Mutations in a helical minibinder against a stress-response A/B barrel protein

The starting design was a 66-residue minibinder that laid two helices against a largely helical surface of its target, a stress-response A/B barrel domain-containing protein from Microbotryomycetes.

Target sequence: MGLITHIVSFTYAPTVSSSEKHLIASSFLALKERCALPKDFYANTQAEAESDEARVEGETLDGGRYIVECSGGCNNSPEGFSRGFEHTFILTFRNKQERDYYLDRDPAHQAFKEMLGGKLADDGKSKLIGVWVFDFEAGVFE

Starting design: GNYPKYTEAEAKAILEFAIGFFVEFYAELKRQGASEEELRAAAEEFREIIQRLKDRYYAVKRGELQ

The two are predicted to dock like this:
Amino acid sequence: MGLITHIVSFTYAPTVSSSEKHLIASSFLALKERCALPKDFYANTQAEAESDEARVEGETLDGGRYIVECSGGCNNSPEGFSRGFEHTFILTFRNKQERDYYLDRDPAHQAFKEMLGGKLADDGKSKLIGVWVFDFEAGVFE
Amino acid sequence: GNYPKYTEAEAKAILEFAIGFFVEFYAELKRQGASEEELRAAAEEFREIIQRLKDRYYAVKRGELQ
């Protein structure tokens, strides 16, 4: 099967209001609708592996949606083991190639990260002060 | 997690998605009753982000590397 689960948890900066946290979360969930593969994604990937001149300026939105599931919520665990993380999101991808595209290339995902102010603690402008990420392939434990 | 170079099409798409994301974000802040100062702060932050993404797009379009 080979499904990939990608789990992301956020701790927000003190300046981020409850309303803004909700808007950020809604925008994250909307990535399921906004993220799309470029046209010819698998053909272009193979061509890049076989030719150093096969740099494709791909169309980034015509290859269809690829996020199988995207859910999330506010932490409501009473056990005290959440380490201060406030929101968690869980995404399912069909395979590692599409998960890697999401992480590295997808312009909707990249734009979302830009609106958050970049990676944690780069210049103090990030909306996030904590990010935790865990990926696994279903059923694989080694 | 690396820092890939973007194609011109990718840089343009990032800019376009960011504009759309902000438009929806700003409209929802307004619907939720955000103060005039909160709206101004969001607009200023949006302006800075969009300028940065525009600069990246035009640099890529000119063939310049970051």

On the binder's first helix, A13, I14 and F17 gathered around target P107, F21 reached target S27, F112 and M115, and F25, E28 and L29 lay against target L23. The second helix set I49 beside target M115 and surrounded target E114 with R52, L53 and R56.

All structures and binding outcomes here came from computation, not from experiment. Each trial was made from, and compared with, the best design so far, called the template.

1. Following F17V, the target was predicted to be bound less well than by the template. On the first helix, phenylalanine had touched target L61, P107 and A108, whereas valine reached only target A108 and A111. Losing P107 may have mattered, as may valine's poor fit to helical backbones. The mutation was dropped.

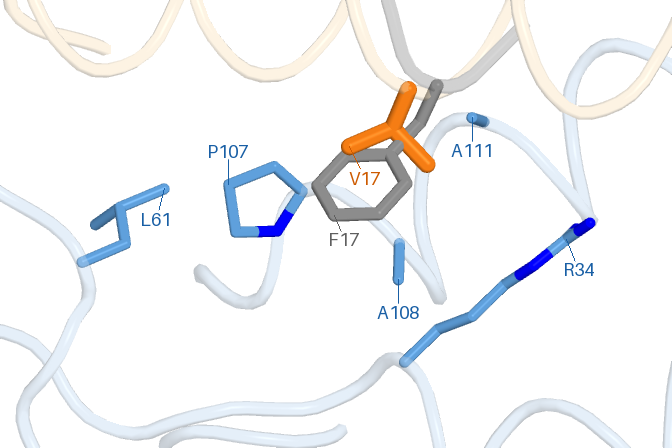
F17V is shown near target L61, P107, A108 and A111, with the old side chain gray, the new one orange and target residues blue. Here and below, any dashes link polar atoms that lie close in one sampled model; a bond that most other predictions lack is treated as absent in the text.

2. F22T/Q32M was expected to strengthen binding. On the first helix, threonine settled against target M115, which phenylalanine had only grazed. Methionine exchanged glutamine's hydrogen bond to target S19 for packing against target S19 and L23. Either change could have improved the fit, and their effects were not separated. This variant became the template.

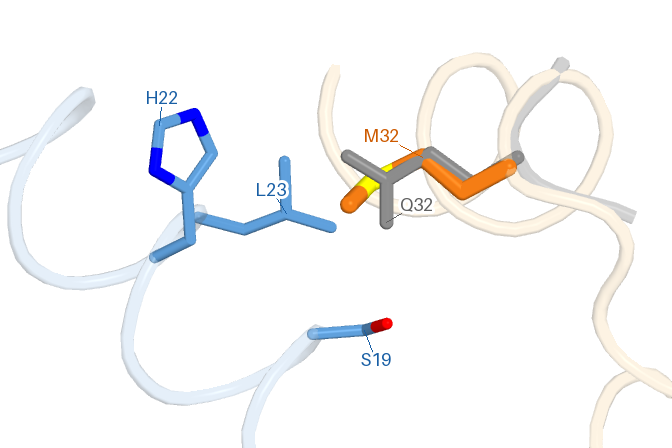
Q32M is shown beside target S19, H22 and L23.

3. F25I/E28F was likely a large setback. Binder F25 had rested against target E20, L23 and I24, and binder E28 against target L23. The variant could not be placed reliably on the target, so its contacts offered no explanation. The template was retained.

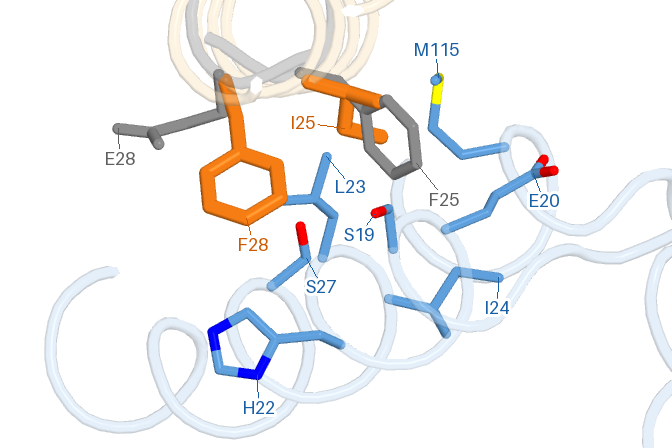
F25I/E28F is overlaid on the earlier design's pose, near target E20, L23 and I24.

4. With F46Y, the modelled binding was better than the template's. This second-helix position touched target M115 with either ring. Elsewhere, binder F25 exchanged target E20 for S27, and binder M32 left target L23. The added hydroxyl had no evident partner on the target, so the benefit may have been indirect. Y46 was carried forward.

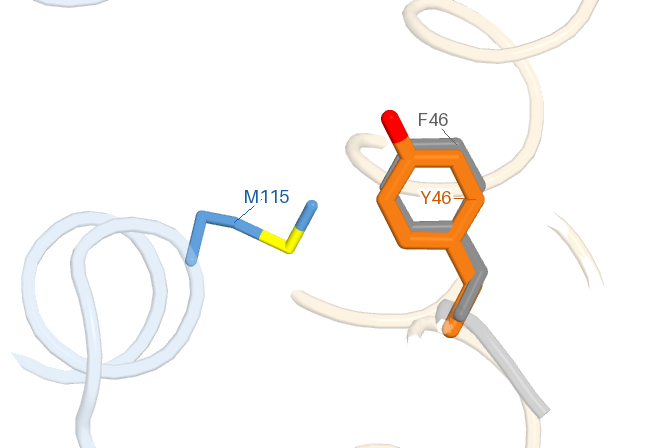
F46Y is shown with target M115.

5. L53F was predicted to weaken binding greatly. Leucine on the second helix had touched target E114, and phenylalanine extended to target A111 and M115 as well. However, binder Y46 lost target M115, and binder R52 lost its salt bridge to target E114. The larger ring probably crowded its neighbours, and leucine was kept.

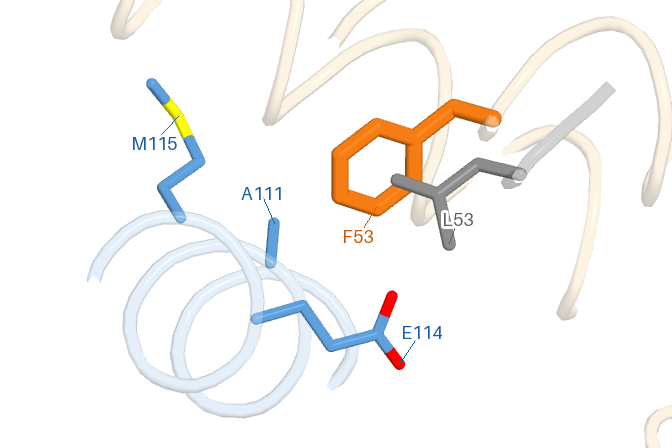
L53F is shown with target A111, E114 and M115.

6. F25N was likely an improvement. Phenylalanine had spread across target L23, I24, S27 and M115; asparagine kept the L23 contact and hydrogen-bonded to S27. Binder E28 gained a hydrogen bond to target H22, while target R34 lost its salt bridge with binder E24 and met binder F17. A polar partner for the serine hydroxyl seemed to outweigh the lost nonpolar surface. This variant became the template.

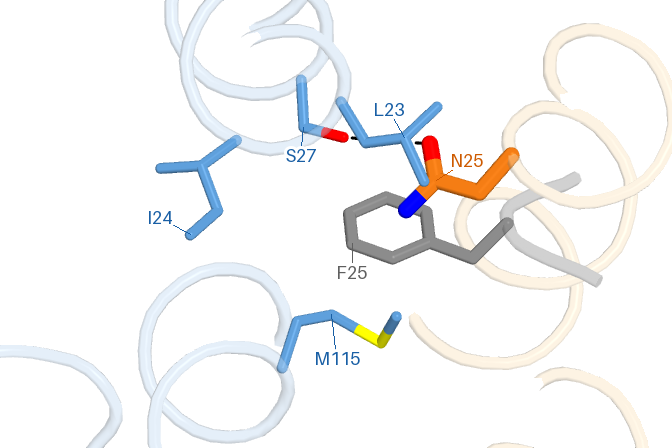
F25N is shown among target L23, I24, S27 and M115.

7. Following R52H, the target was predicted to be bound about as well as by the template. Arginine on the second helix had formed a salt bridge with target E114, which the shorter, mostly neutral histidine scarcely reached. Binder R56 also paired with that glutamate and perhaps sufficed. The template stood.

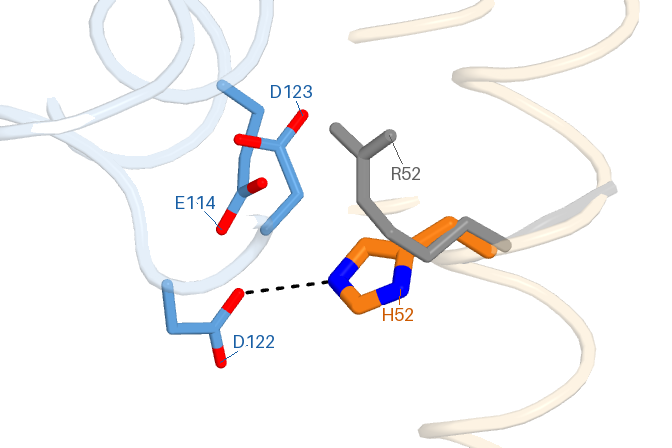
R52H is shown near target E114, D122 and D123.

8. E10D was expected to leave binding essentially unchanged. Both acids, early in the first helix, formed a salt bridge with target R105, whose flexible side chain presumably accommodated the shorter aspartate. Glutamate was retained.

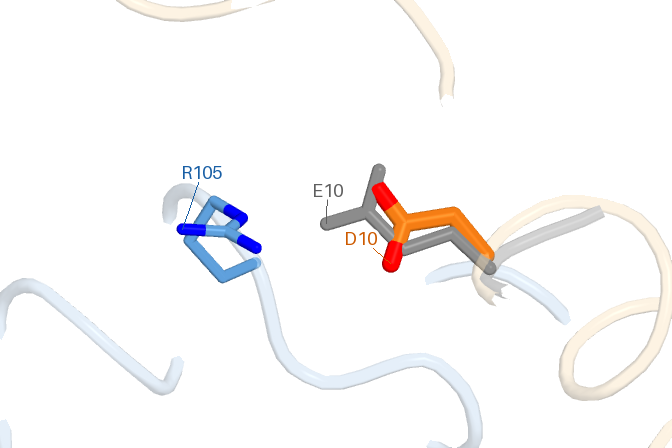
E10D is shown with target R105.

9. A18M/E45I was a large predicted setback. Binder A18 had only brushed target A111 and M115; methionine pressed against both and target E114, while binder F21 and T22 lost M115. On the second helix, isoleucine gave up glutamate's salt bridge to target K127. Crowding by methionine was a plausible cause, although neither mutation was tested alone. Both were discarded.

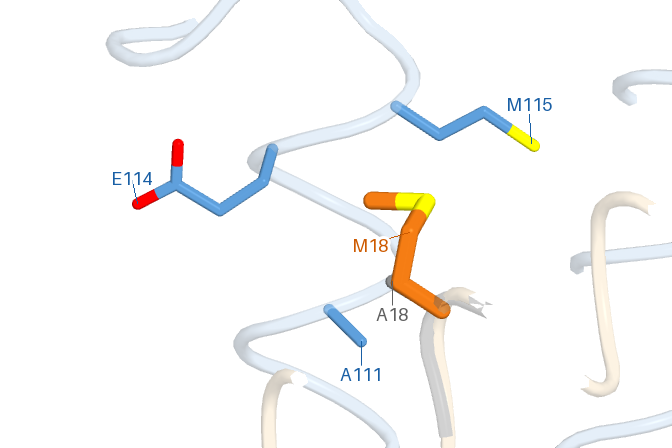
A18M is shown beside target A111, E114 and M115.

10. With I14K, the modelled binding roughly matched the template's. Lysine kept isoleucine's contacts with target Q110 and A111, left target P107 and formed a salt bridge with target E114. Binder R56 lost its own bridge to that glutamate, suggesting that one ion pair had merely replaced another. The mutation was not adopted.

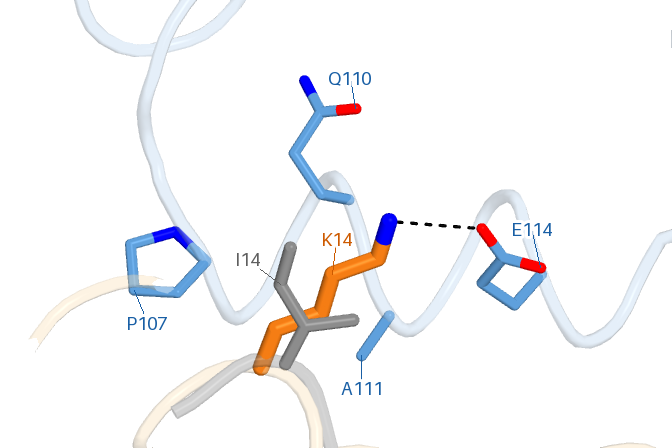
I14K is shown with target P107, Q110, A111 and E114.

11. F21D/E45M was predicted to weaken binding sharply. Binder F21 had nestled among target S27, R34, A111, F112 and M115. Aspartate kept only M115 and a new salt bridge with R34, and binder N25 lost its hydrogen bond to target S27. Binder M45 touched target K127 but could not pair with its charge. Placing a small acid in a largely nonpolar site probably contributed to the loss. The template was retained.

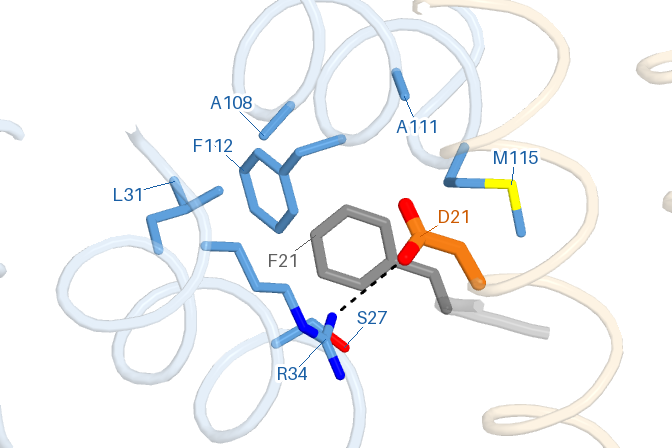
F21D is shown among target S27, R34, A111, F112 and M115.

12. L29Y likely made little difference. Late in the first helix, tyrosine preserved leucine's contact with target L23 and added target S19. Meanwhile, binder N25 drew away from target L23 and binder E28 lost its packing against target H22, so gains and losses may have cancelled. Leucine stayed.

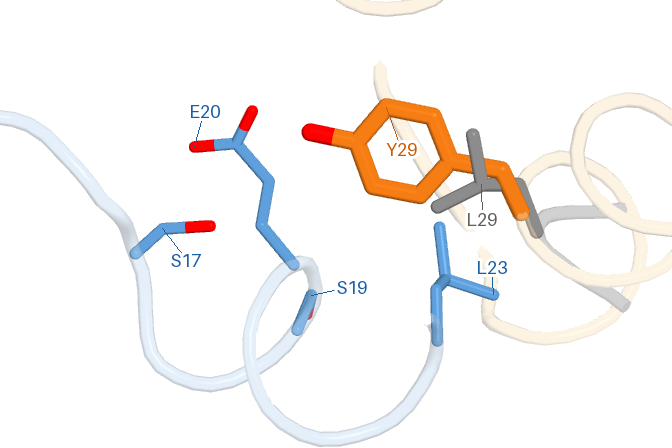
L29Y is shown near target S19, E20 and L23.

13. Following N25W/L29W, the predicted binding remained level with the template's. Binder W25 touched target L23, I24, F112 and M115 and, like asparagine, hydrogen-bonded to target S27. Binder W29 kept target L23 and added E20. Binder E24 regained target R34, but binder F21 lost target S27 and binder E28 lost its hydrogen bond to target H22. The extra bulk apparently just redistributed the contacts, and the pair was not adopted.

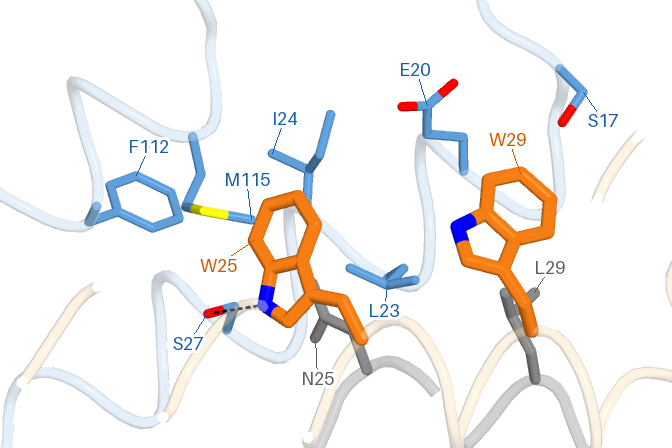
N25W/L29W is shown with target E20, L23, I24, S27, F112 and M115.

14. G1Q/I49T was expected to leave binding much as it was. The binder's first residue had no lasting contact in either form. Threonine only skimmed target E114 and M115, where isoleucine had rested against M115, and binder R52 gained a possibly compensating salt bridge with target D123. The template stood.

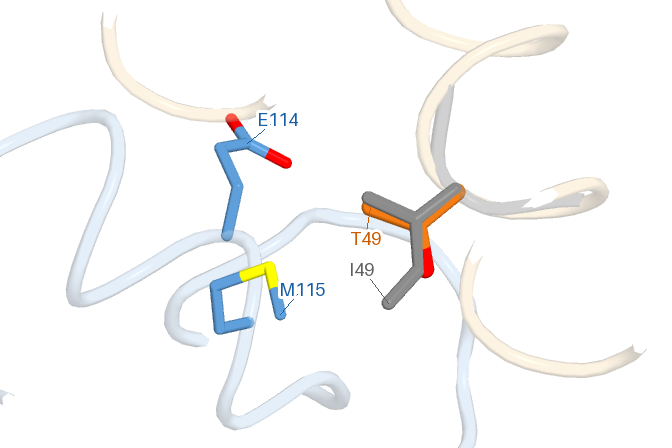
I49T is shown beside target E114 and M115.

15. F17N was likely a neutral change. Asparagine lost the ring's contact with target R34 but stayed against target P107 and A108. An aromatic ring thus seemed unnecessary here. Valine, tried on an earlier template, had lost P107, which might explain its poorer result. Phenylalanine was kept.

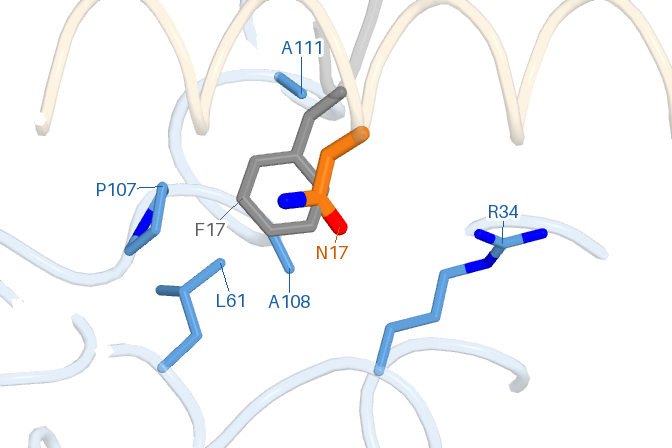
F17N is shown near target R34, P107 and A108.

16. With N25S, the target was predicted to be bound less well than by the template. Serine made only glancing contact with target L23, S27 and M115, and the hydrogen bond to S27 disappeared, as did binder E28's packing against target H22. Polarity alone seemed insufficient without the length to reach a partner. Asparagine was retained.

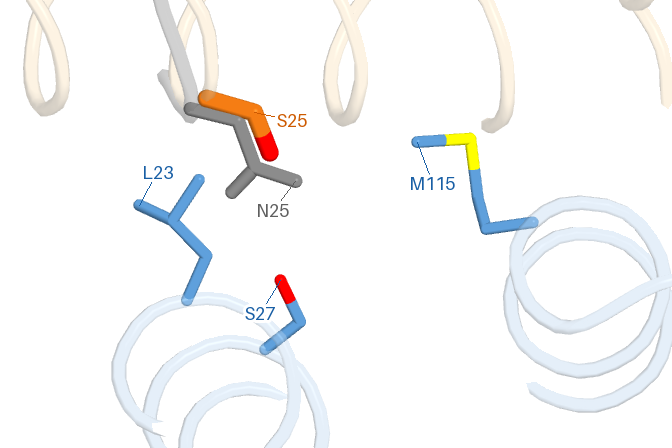
N25S is shown with target L23, S27 and M115.

17. E44L left the computed binding about the same. Neither glutamate nor leucine at this second-helix position engaged the target consistently, which probably explained why removing the charge mattered so little. The mutation was not kept.

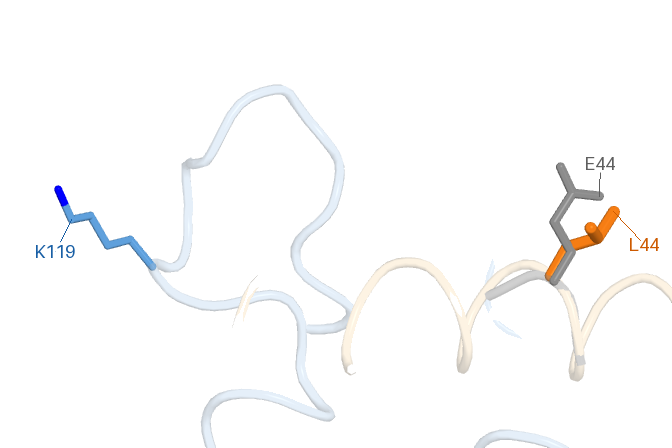
E44L is shown with target K119.

18. E45S/I49F was likely neither a gain nor a loss. Serine removed both the salt bridge to target K127 and a close approach to the like-charged target E20. Phenylalanine kept target M115 and added E114, which also gained a hydrogen bond from binder Y6. However, binder T22 and Y46 lost M115, and binder R52 lost its bridge to E114. These exchanges may have balanced, and the template stood.

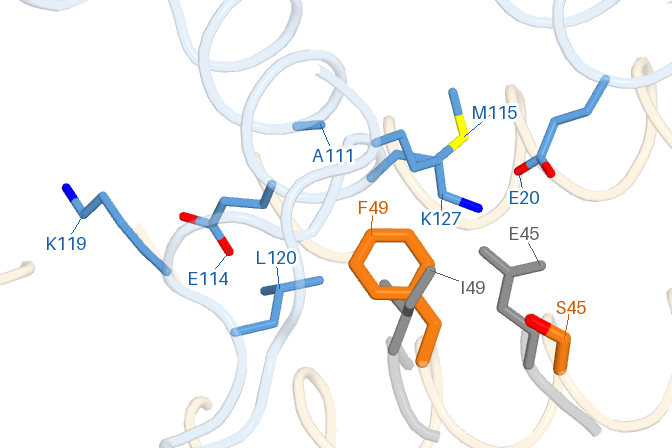
E45S/I49F is shown near target E20, E114, M115 and K127.

19. Following A13L/F21R, the modelled binding was worse than the template's. Leucine kept alanine's contact with target P107 and added target L61. Arginine hydrogen-bonded to target S27 and still touched target M115, but it lost the ring's contacts with target A111 and F112 and brought a positive charge near target R34. Repulsion and lost packing were plausible causes, though F21R was not isolated. Neither mutation was kept.

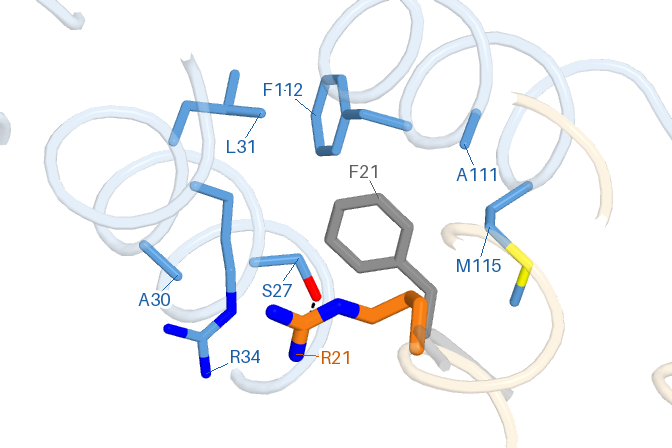
F21R is shown among target S27, R34, A111, F112 and M115.

The best design overall came from trial 6 and carried F22T/F25N/Q32M/F46Y. It was predicted to bind far better than the starting design, and its interface was modelled with confidence.

Final design: GNYPKYTEAEAKAILEFAIGFTVENYAELKRMGASEEELRAAAEEYREIIQRLKDRYYAVKRGELQ

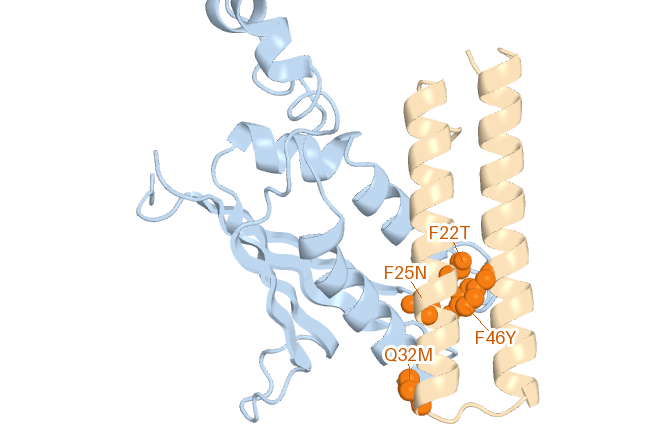
The final complex is shown with the target pale blue, the binder pale orange and the side chains that differ from the start as orange spheres.

For this target, the predictions favored a nonpolar center, with binder F21 against target A111, F112 and M115, and binder T22, Y46 and I49 also around M115. Binder position 25 did best with a side chain able to hydrogen-bond to target S27, as asparagine did alone and tryptophan did in a paired mutation. Binder L29 and M32 supplied nonpolar cover near target S19 and L23, and position 17 fared best with residues that stayed against target P107. At the edges, an acid at binder position 10 faced target R105 and binder R52 and R56 faced target E114, although individual salt bridges appeared replaceable.

The predictions disfavored valine at binder position 17, serine at 25 and phenylalanine at 53. Paired mutations suggested, less certainly, avoiding a charge at 21, bulk at 18 and the F25I/E28F combination. Overall, they favored side chains that suited their target partners without displacing their neighbours.